Target, a TusA family sulfurtransferase from Asticcacaulis: MNEPEHFIDARGHRCPVPTLKLRKYLESLSAEAQVTLWADDPMVQIDVPHFCIKNNYILESSYKTDEFWVFVVTCAPRIKPYLMGVTSV

Starting design, a 77-residue minibinder: HNKYLNMSKKELVKEAIIALEIFEKEFKSMEYSKDLAKDKDEIIEEFKKTGKLSKNEEMFLIGLAQFVAEEIKKMLQ

Computed backbone of the complex, before any changes:
């Protein structure tokens, strides 16, 4: 029943600001973590899942409250099988 | 309510194709990137070949269809 440790309130902002905040937060983490994002721009319904696909984050859940959307994203950017031949750092 | 969560994956892809056409016609914006359009097409084509969608891909198609449906409702009110 713990509150999320990593939380971003992006309500009141329009795209692309919610995903820019999410990216900056996720890039600052040094280990696997779960981040909760609140946003009310309806475009986030497209923008957040697309961001997760492009950056290999895991969108664990998304749902709408009466007033805004909630996204839970796991930072698990690991070496993908397709990327293993590139040897990135 | 979110009817797209109860659709088969095949029905969802069909709805997402329709939503994509509407989105490009009615909601074109500077924020809609070439990458977004390309990624939708690739997801749909891979689904046609394999019958599979990842969780992220499913959420993306649901989000697209849901966004378009909601915006059309606003235009009709």
């Amino acid at each position: 029943m713990n509150e999320p440790e990593h939380f971003i309130d992006a309500r009141g902002h329009r795209c692309p600001v919610p995903t820019l905040k999410l990216r900056k937060y996720l890039e600052s983490l040094s280990a696997e973590a779960q981040v909760t994002l609140w946003a009310d721009d309806p475009m986030v319904q497209i923008d957040v899942p697309h961001f997760c696909i492009k950056n290999n984050y895991i969108l664990e859940s998304s749902y709408k409250t009466d007033e805004f959307w909630v996204f839970v994203v796991t930072c698990a950017p690991r070496i993908k099988p397709y990327l293993m031949g590139v040897t990135s750092v | 309510h979110n009817k797209y969560l109860n659709m088969s994956k095949k029905e969802l892809v069909k709805e997402a194709i329709i939503a994509l056409e509407i989105f490009e016609k009615e909601f074109k914006s500077m924020e809609y990137s070439k990458d977004l359009a390309k990624d939708k097409d690739e997801i749909i084509e891979e689904f046609k070949k394999t019958g599979k969608l990842s969780k992220n891909e499913e959420m993306f198609l649901i989000g697209l269809a849901q966004f378009v449906a909601e915006e059309i409702k606003k235009m009709l009110q």

The site combines a helical face of the target (P42, M43, Q45, I46, D47, P49, H50, C52, I53 and K54) with loop residue Y57 and nearby strand residues (I58, L59, E60, S62 and W69). The binder meets it with helices 1, 2 and 3, the last supplying most of the contacts. All structures and binding effects described here are computed, and none was measured. The starting design is the first running best.

## Variant 1: F23Y/M59R

F23Y/M59R is predicted to be strongly deleterious. In the starting design, binder F23 in helix 1 rests against target M43 and I46, and binder M59 in helix 3 lies on target L59 and S61. The variant cannot be placed reliably on the target. Both substitutions bring polar groups into largely nonpolar contacts, where they may be costly to bury, but their effects cannot be separated.

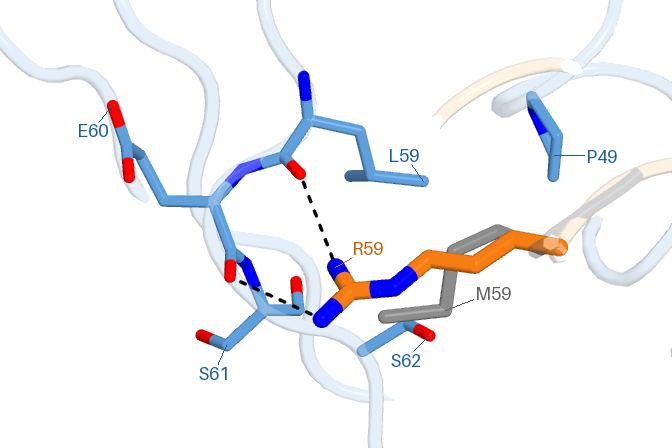
M59R near target P49, L59, E60, S61 and S62, with the old side chain in gray, the new one in orange and target residues in blue. Dashes in these pictures mark polar contacts in a single prediction; the description keeps to bonds found in a majority of the models.

## Variant 2: D39Y/E70K

The D39Y/E70K pair is predicted to be severely damaging. Binder D39 in helix 2 hydrogen bonds to target H50 and forms a salt bridge with target K54, while binder E70 in helix 3 hydrogen bonds to target Q45. No dependable binding mode emerges. Tyrosine cannot keep the salt bridge, a plausible cause, although the charge reversal at position 70 may contribute.

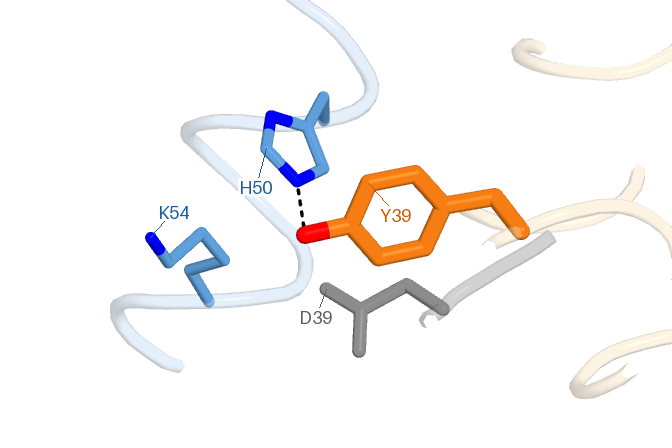
D39Y beside target H50 and K54.

## Variant 3: G63L/Q66E

For G63L/Q66E, both in helix 3, the predicted effect is deleterious. Binder G63 only grazes target Q45 and I46, and binder Q66 hydrogen bonds to that same Q45. The variant's placement is uncertain. Glycine may let the helix approach more closely than leucine allows, but the new charge at position 66 is another possible cause.

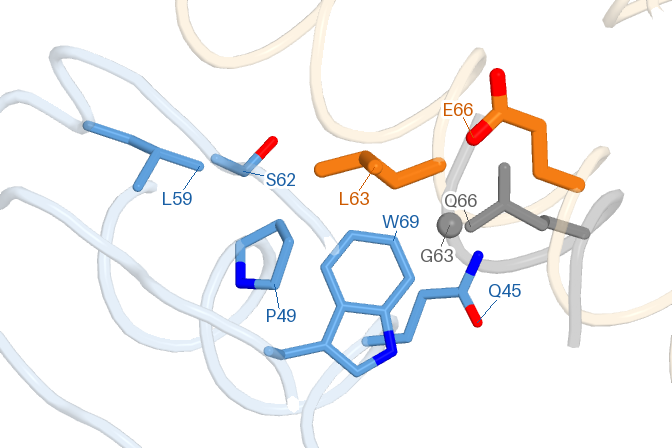
G63L/Q66E with target Q45, P49, L59, S62 and W69.

## Variant 4: Q66S/E70M

Q66S/E70M is predicted to be beneficial and becomes the running best. Both original binder residues hydrogen bond to target Q45. After substitution, S66 only brushes Q45, while M70 lies against target P42 and W69. A flexible, nonpolar methionine suits these ring surfaces, and its packing may outweigh exposed hydrogen bonds that compete with water. Neither substitution is tested alone.

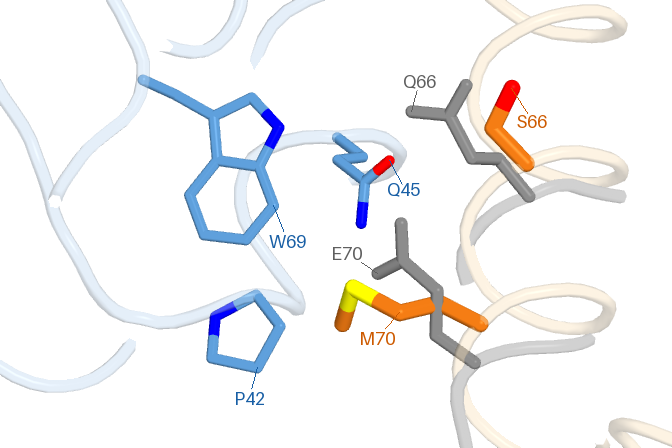
Q66S/E70M with target P42, Q45 and W69.

## Variant 5: M30S/E45K

Adding M30S/E45K is predicted to be advantageous, and both substitutions are carried forward. Binder M30, in a loop, touches target M43, whereas S30 has no lasting contact. Binder position 45 in helix 2 stays off the interface with either charge. Elsewhere, binder D35 gains a salt bridge with target K54. The benefit may come from a shift in how helix 2 sits, since the substituted residues' own contacts do not explain it.

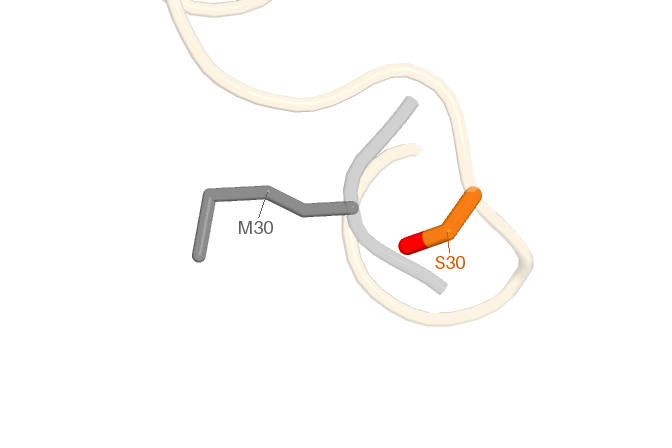
M30S, with the old binder laid onto the new pose and no target residue close enough to be drawn.

## Variant 6: N56K/L64F

N56K/L64F in helix 3 is predicted to be highly damaging. In the running best, binder N56 sits against target I53 and hydrogen bonds to the backbone of target Y57 and L59, while binder L64 contacts target I46. The variant has no well-defined position on the target. Lysine probably cannot reproduce the short amide's backbone bonds, and phenylalanine may crowd I46.

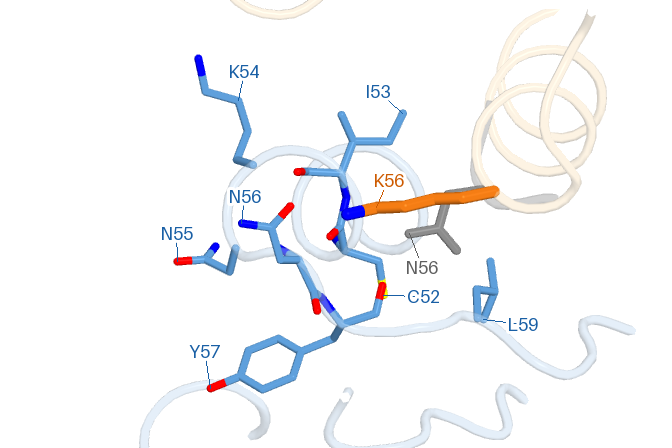
N56K near target C52, I53, Y57 and L59, with the variant laid onto the earlier design's pose.

## Variant 7: D35W/F60V

A strongly deleterious effect is predicted for D35W/F60V. Binder D35 pairs with target K54, and binder F60 in helix 3 covers target I46, H50 and I53. No reliable complex is obtained. Tryptophan removes the charge pairing, and valine is probably too short to span the patch beneath the phenylalanine ring, so either could be responsible.

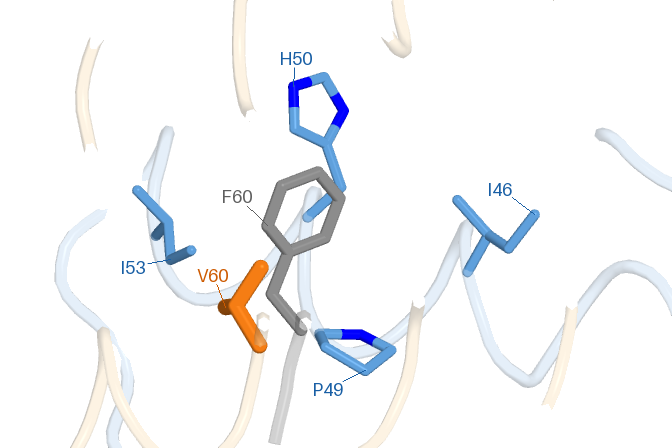
F60V near target I46, P49, H50 and I53, with the variant laid onto the earlier design's pose.

## Variant 8: F60M/F67L

Replacing two phenylalanines in helix 3, F60M/F67L, is predicted to be severely damaging. Binder F60 lies over target I46, H50 and I53, and binder F67 over target P42, M43 and I46. Although both replacements are hydrophobic, the variant finds no convincing binding mode. This suggests that at least one position needs the breadth and rigidity of an aromatic ring.

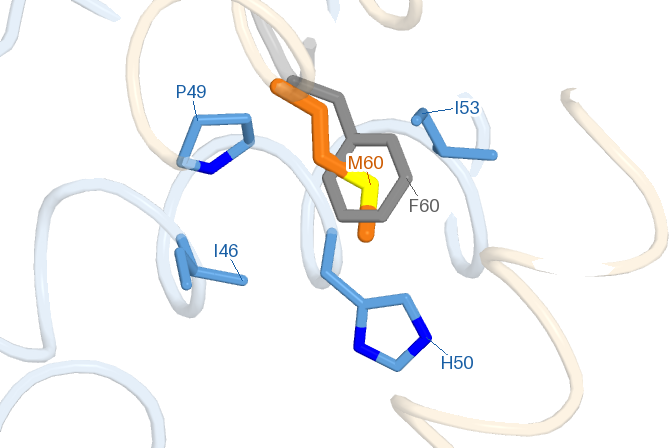
F60M with target I46, P49, H50 and I53.

## Variant 9: F60E/S66M

F60E/S66M is predicted to be strongly deleterious. Binder F60 occupies the middle of the interface, whereas binder S66 just reaches target Q45. The variant cannot be positioned with confidence. Burying a carboxylate between target I46 and I53 is the likelier problem, in keeping with the other variants that remove this ring, though a contribution from M66 is not excluded.

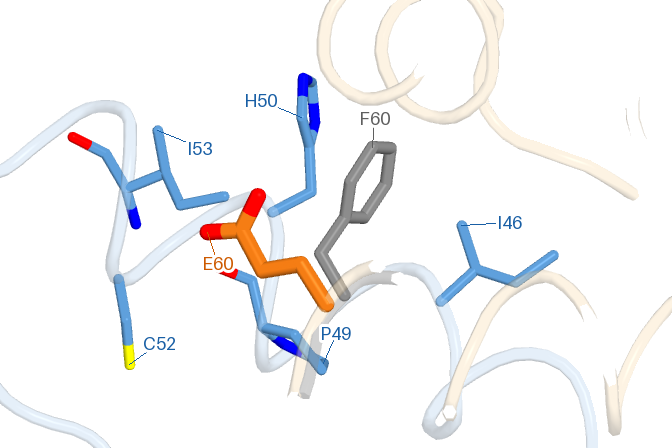
F60E near target I46, P49, H50 and I53, with the variant laid onto the earlier design's pose.

## Variant 10: N56E/E57D

With N56E/E57D in helix 3, the prediction is for severe damage. Binder N56 bonds to the backbone of target Y57 and L59, and binder E57 only skims target I53. The modelled complex is unreliable. Glutamate is longer than asparagine and cannot donate a hydrogen bond to a backbone carbonyl, which may account for the loss. Aspartate at position 57 could also weaken the helix.

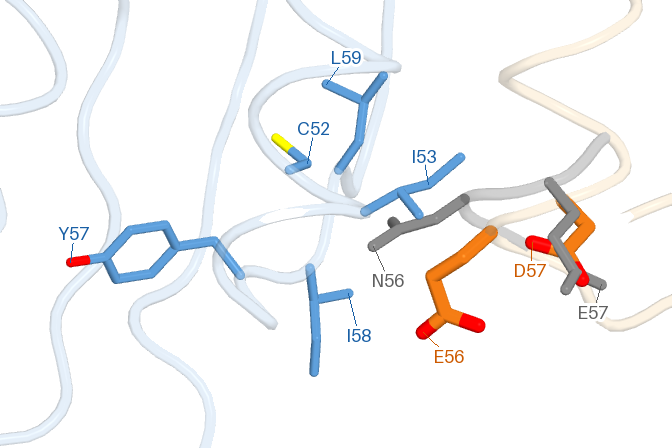
N56E/E57D near target C52, I53, Y57, I58 and L59, with the variant laid onto the earlier design's pose.

## Variant 11: L36K/S66I

L36K/S66I is predicted to be highly deleterious. Binder L36 in helix 2 nestles against target I46 and H50, while binder S66 is peripheral. No stable placement is found. Lysine would put a positive charge against nonpolar surface and near target K54, which seems unfavorable, although the bulkier I66 may add to the effect.

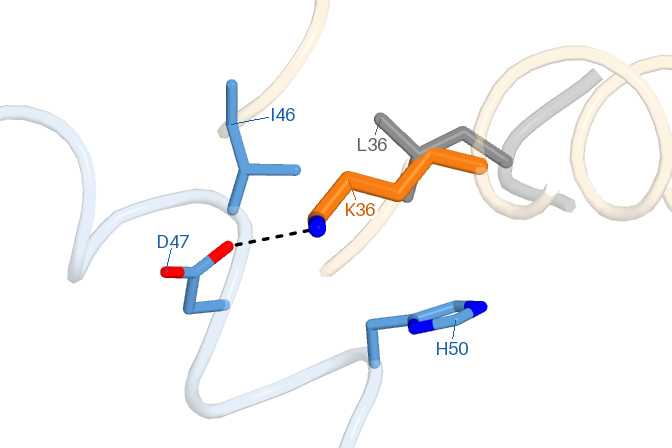
L36K with target I46, D47 and H50.

## Variant 12: N56D/E71Q

The substitutions N56D/E71Q are predicted to be damaging. Binder D56 keeps the contact with target I53 and the hydrogen bond to the backbone of target L59, but loses the bond to target Y57. In helix 3, binder E71 has no persistent contact, and Q71 only grazes target P42. Because aspartate has asparagine's shape without its donor group, the result suggests that this site favors an amide able to both donate and accept.

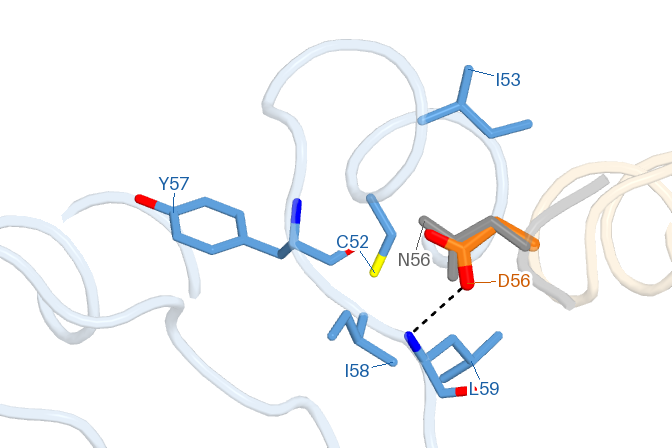
N56D with target C52, I53, Y57, I58 and L59.

## Variant 13: F23V/K28E

F23V/K28E is predicted to be deleterious. Binder F23 contacts target M43 and I46, but the shorter V23 no longer holds either. Binder loop position 28 remains away from the target before and after. Lost nonpolar packing is the simplest explanation, though an indirect effect of the charge reversal is possible.

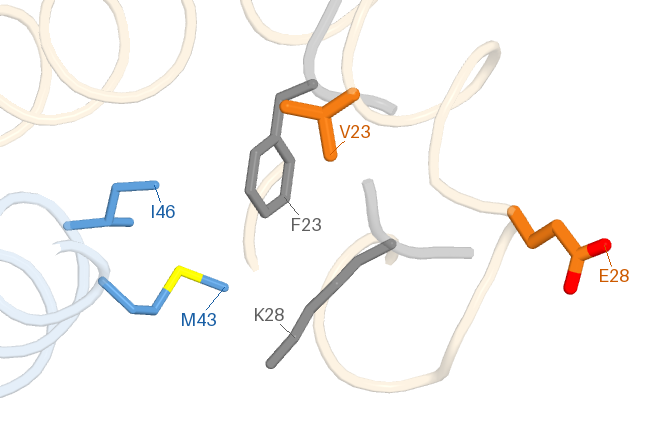
F23V/K28E, shown with target M43 and I46.

## Variant 14: H1R/K55A

A damaging effect is predicted for H1R/K55A. Binder K55 in helix 3 lies along target E60, forming a salt bridge with its side chain and a hydrogen bond with its backbone. A55 retains none of this. Since binder position 1 is off the interface in both designs, the loss probably reflects removal of the long, positive side chain from the target strand.

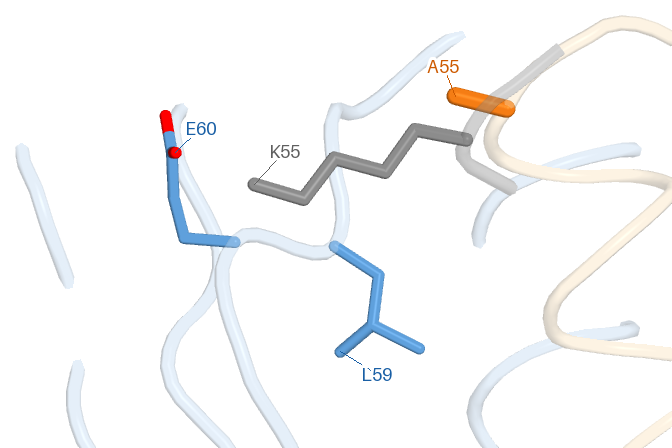
K55A beside target L59 and E60.

## Variant 15: D35E/K40L

D35E/K40L in helix 2 is predicted to be advantageous and becomes the running best. Binder E35 keeps the salt bridge that D35 makes with target K54 and also rests against target H50. Neither K40 nor L40 engages the target, while binder M70 re-establishes its contact with target P42. Glutamate's extra reach may help, and both new residues favor helix formation, so the credit cannot be assigned to one.

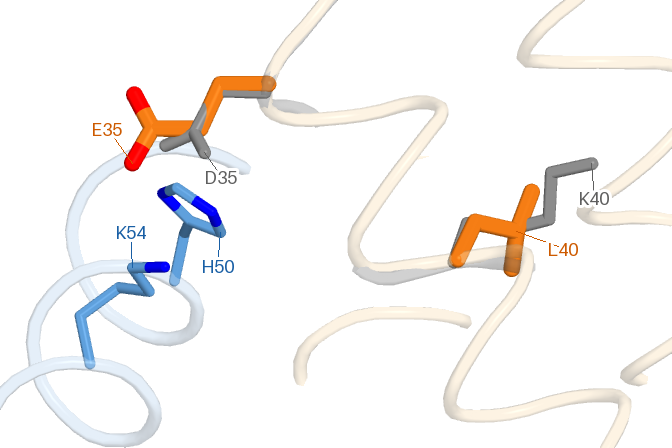
D35E/K40L, shown with target H50 and K54.

## Variant 16: S66T/F67R

S66T/F67R is predicted to be severely deleterious. Binder T66, like serine, scarcely meets target Q45. Binder R67 still lies on target P42, M43 and I46 but drops the contact F67 makes with Q45. Binder M70 loses target P42 and W69, although binder F60 gains contact with I46. A charged guanidinium group probably fits this nonpolar patch poorly, even while occupying much the same place.

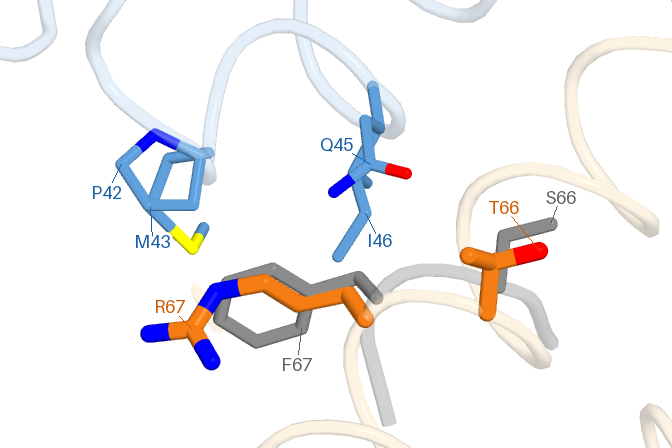
S66T/F67R with target P42, M43, Q45 and I46.

## Variant 17: E57Y/L64Q

The outcome predicted for E57Y/L64Q is strongly damaging. Binder Y57 contacts target I53 more fully than E57 does, and binder Q64 remains against target I46. Elsewhere, binder F60 gains target P49 and binder S66 hydrogen bonds to target Q45, while binder M59 and M70 lose target P49 and P42, respectively. These mixed changes do not explain the size of the loss, but burying a polar amide in place of leucine may.

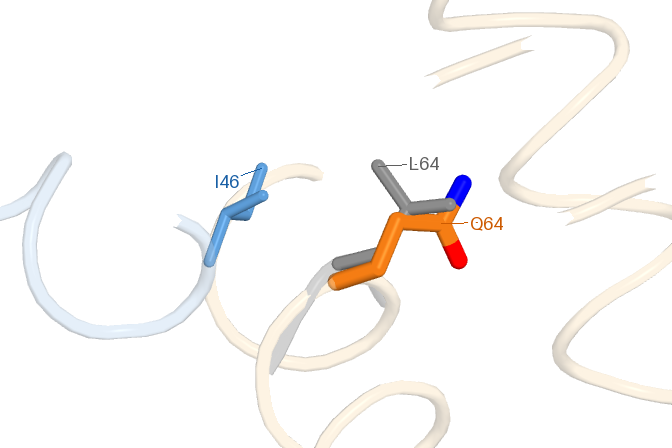
L64Q beside target I46.

## Variant 18: H1S/F27N

H1S/F27N is predicted to be beneficial, and the running best now carries both substitutions. Neither the binder's N-terminal residue nor position 27 in helix 1 makes a sustained contact with the target, before or after. The contacts therefore offer no explanation, and any effect may act through the binder's own fold.

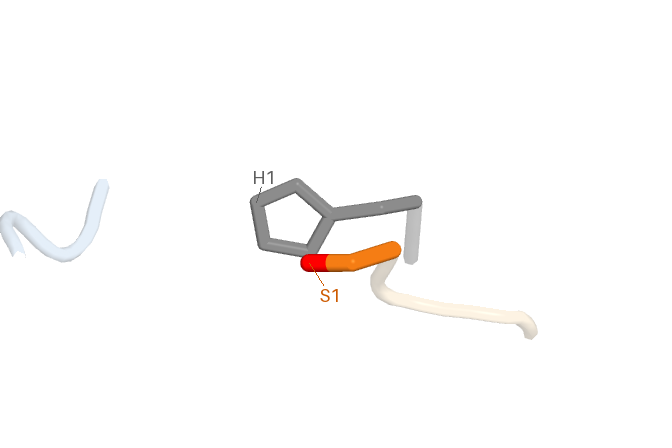
H1S, with no target residue close enough to be drawn.

## Variant 19: E35D/G63N

E35D/G63N is predicted to be deleterious. Binder D35 exchanges the contact of E35 with target H50 for a salt bridge with target K54. Binder N63 presses on target Q45 and P49 and hydrogen bonds to target S62. Other gains join binder Y32, K55 and F60 to target I46, E60 and P49, respectively, but binder N56 loses target I53 and binder M59 loses P49. As with G63L, a larger residue may disturb the seating of helix 3, although the reversion at position 35 could also be responsible.

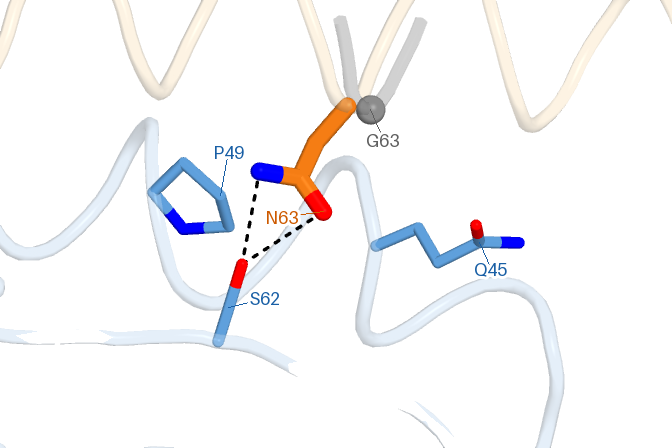
G63N with target Q45, P49 and S62.

## Final design

The overall best is variant 18, which carries H1S/F27N/M30S/D35E/K40L/E45K/Q66S/E70M. It is predicted to be far better than the starting design, and its interface is modelled with confidence.

Final sequence: SNKYLNMSKKELVKEAIIALEIFEKENKSSEYSKELAKDLDEIIKEFKKTGKLSKNEEMFLIGLASFVAMEIKKMLQ

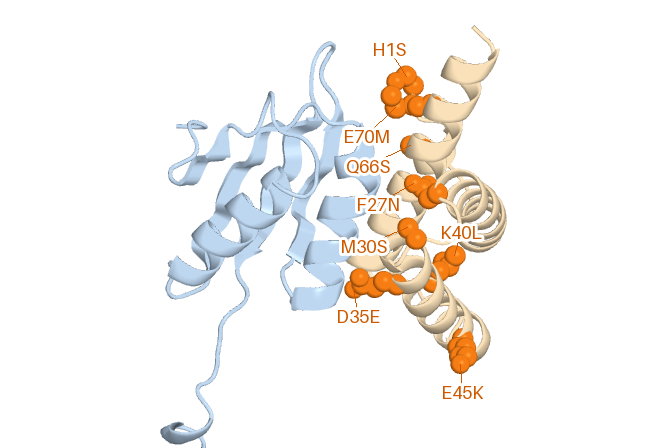
The whole final complex, with the target in pale blue, the binder in pale orange and the side chains that differ from the start as orange spheres.

## What the predictions favor

Because every variant pairs two substitutions, preferences at single positions are inferences. The predictions favor a nonpolar core over the target helix. Binder F23 and F67 cover target M43 and I46, with F67 extending to P42. Binder L36 and L64 also meet I46, and binder F60 lies on target H50 and I53. Phenylalanine and leucine are favored at these respective positions, with methionine at binder positions 59 and 70 reaching target P49, L59 and S62 on one side and W69 on the other.

Around this core, the predictions favor specific polar partners: binder N56 for the backbone of target Y57 and L59, binder K55 for target E60, and binder D39 for target H50 and K54. Binder E35 adds contact with H50, and binder Y32 rests on target M43 and hydrogen bonds to target D47 in the final model. Glycine at binder position 63 and serine at 66 appear to suit the surface near target Q45, where side-chain hydrogen bonds seem dispensable.

The predictions disfavor shrinking the core aromatics, placing polar or charged groups in the core, replacing N56, removing the charges at binder positions 39 and 55, and enlarging position 63, even when new contacts appear.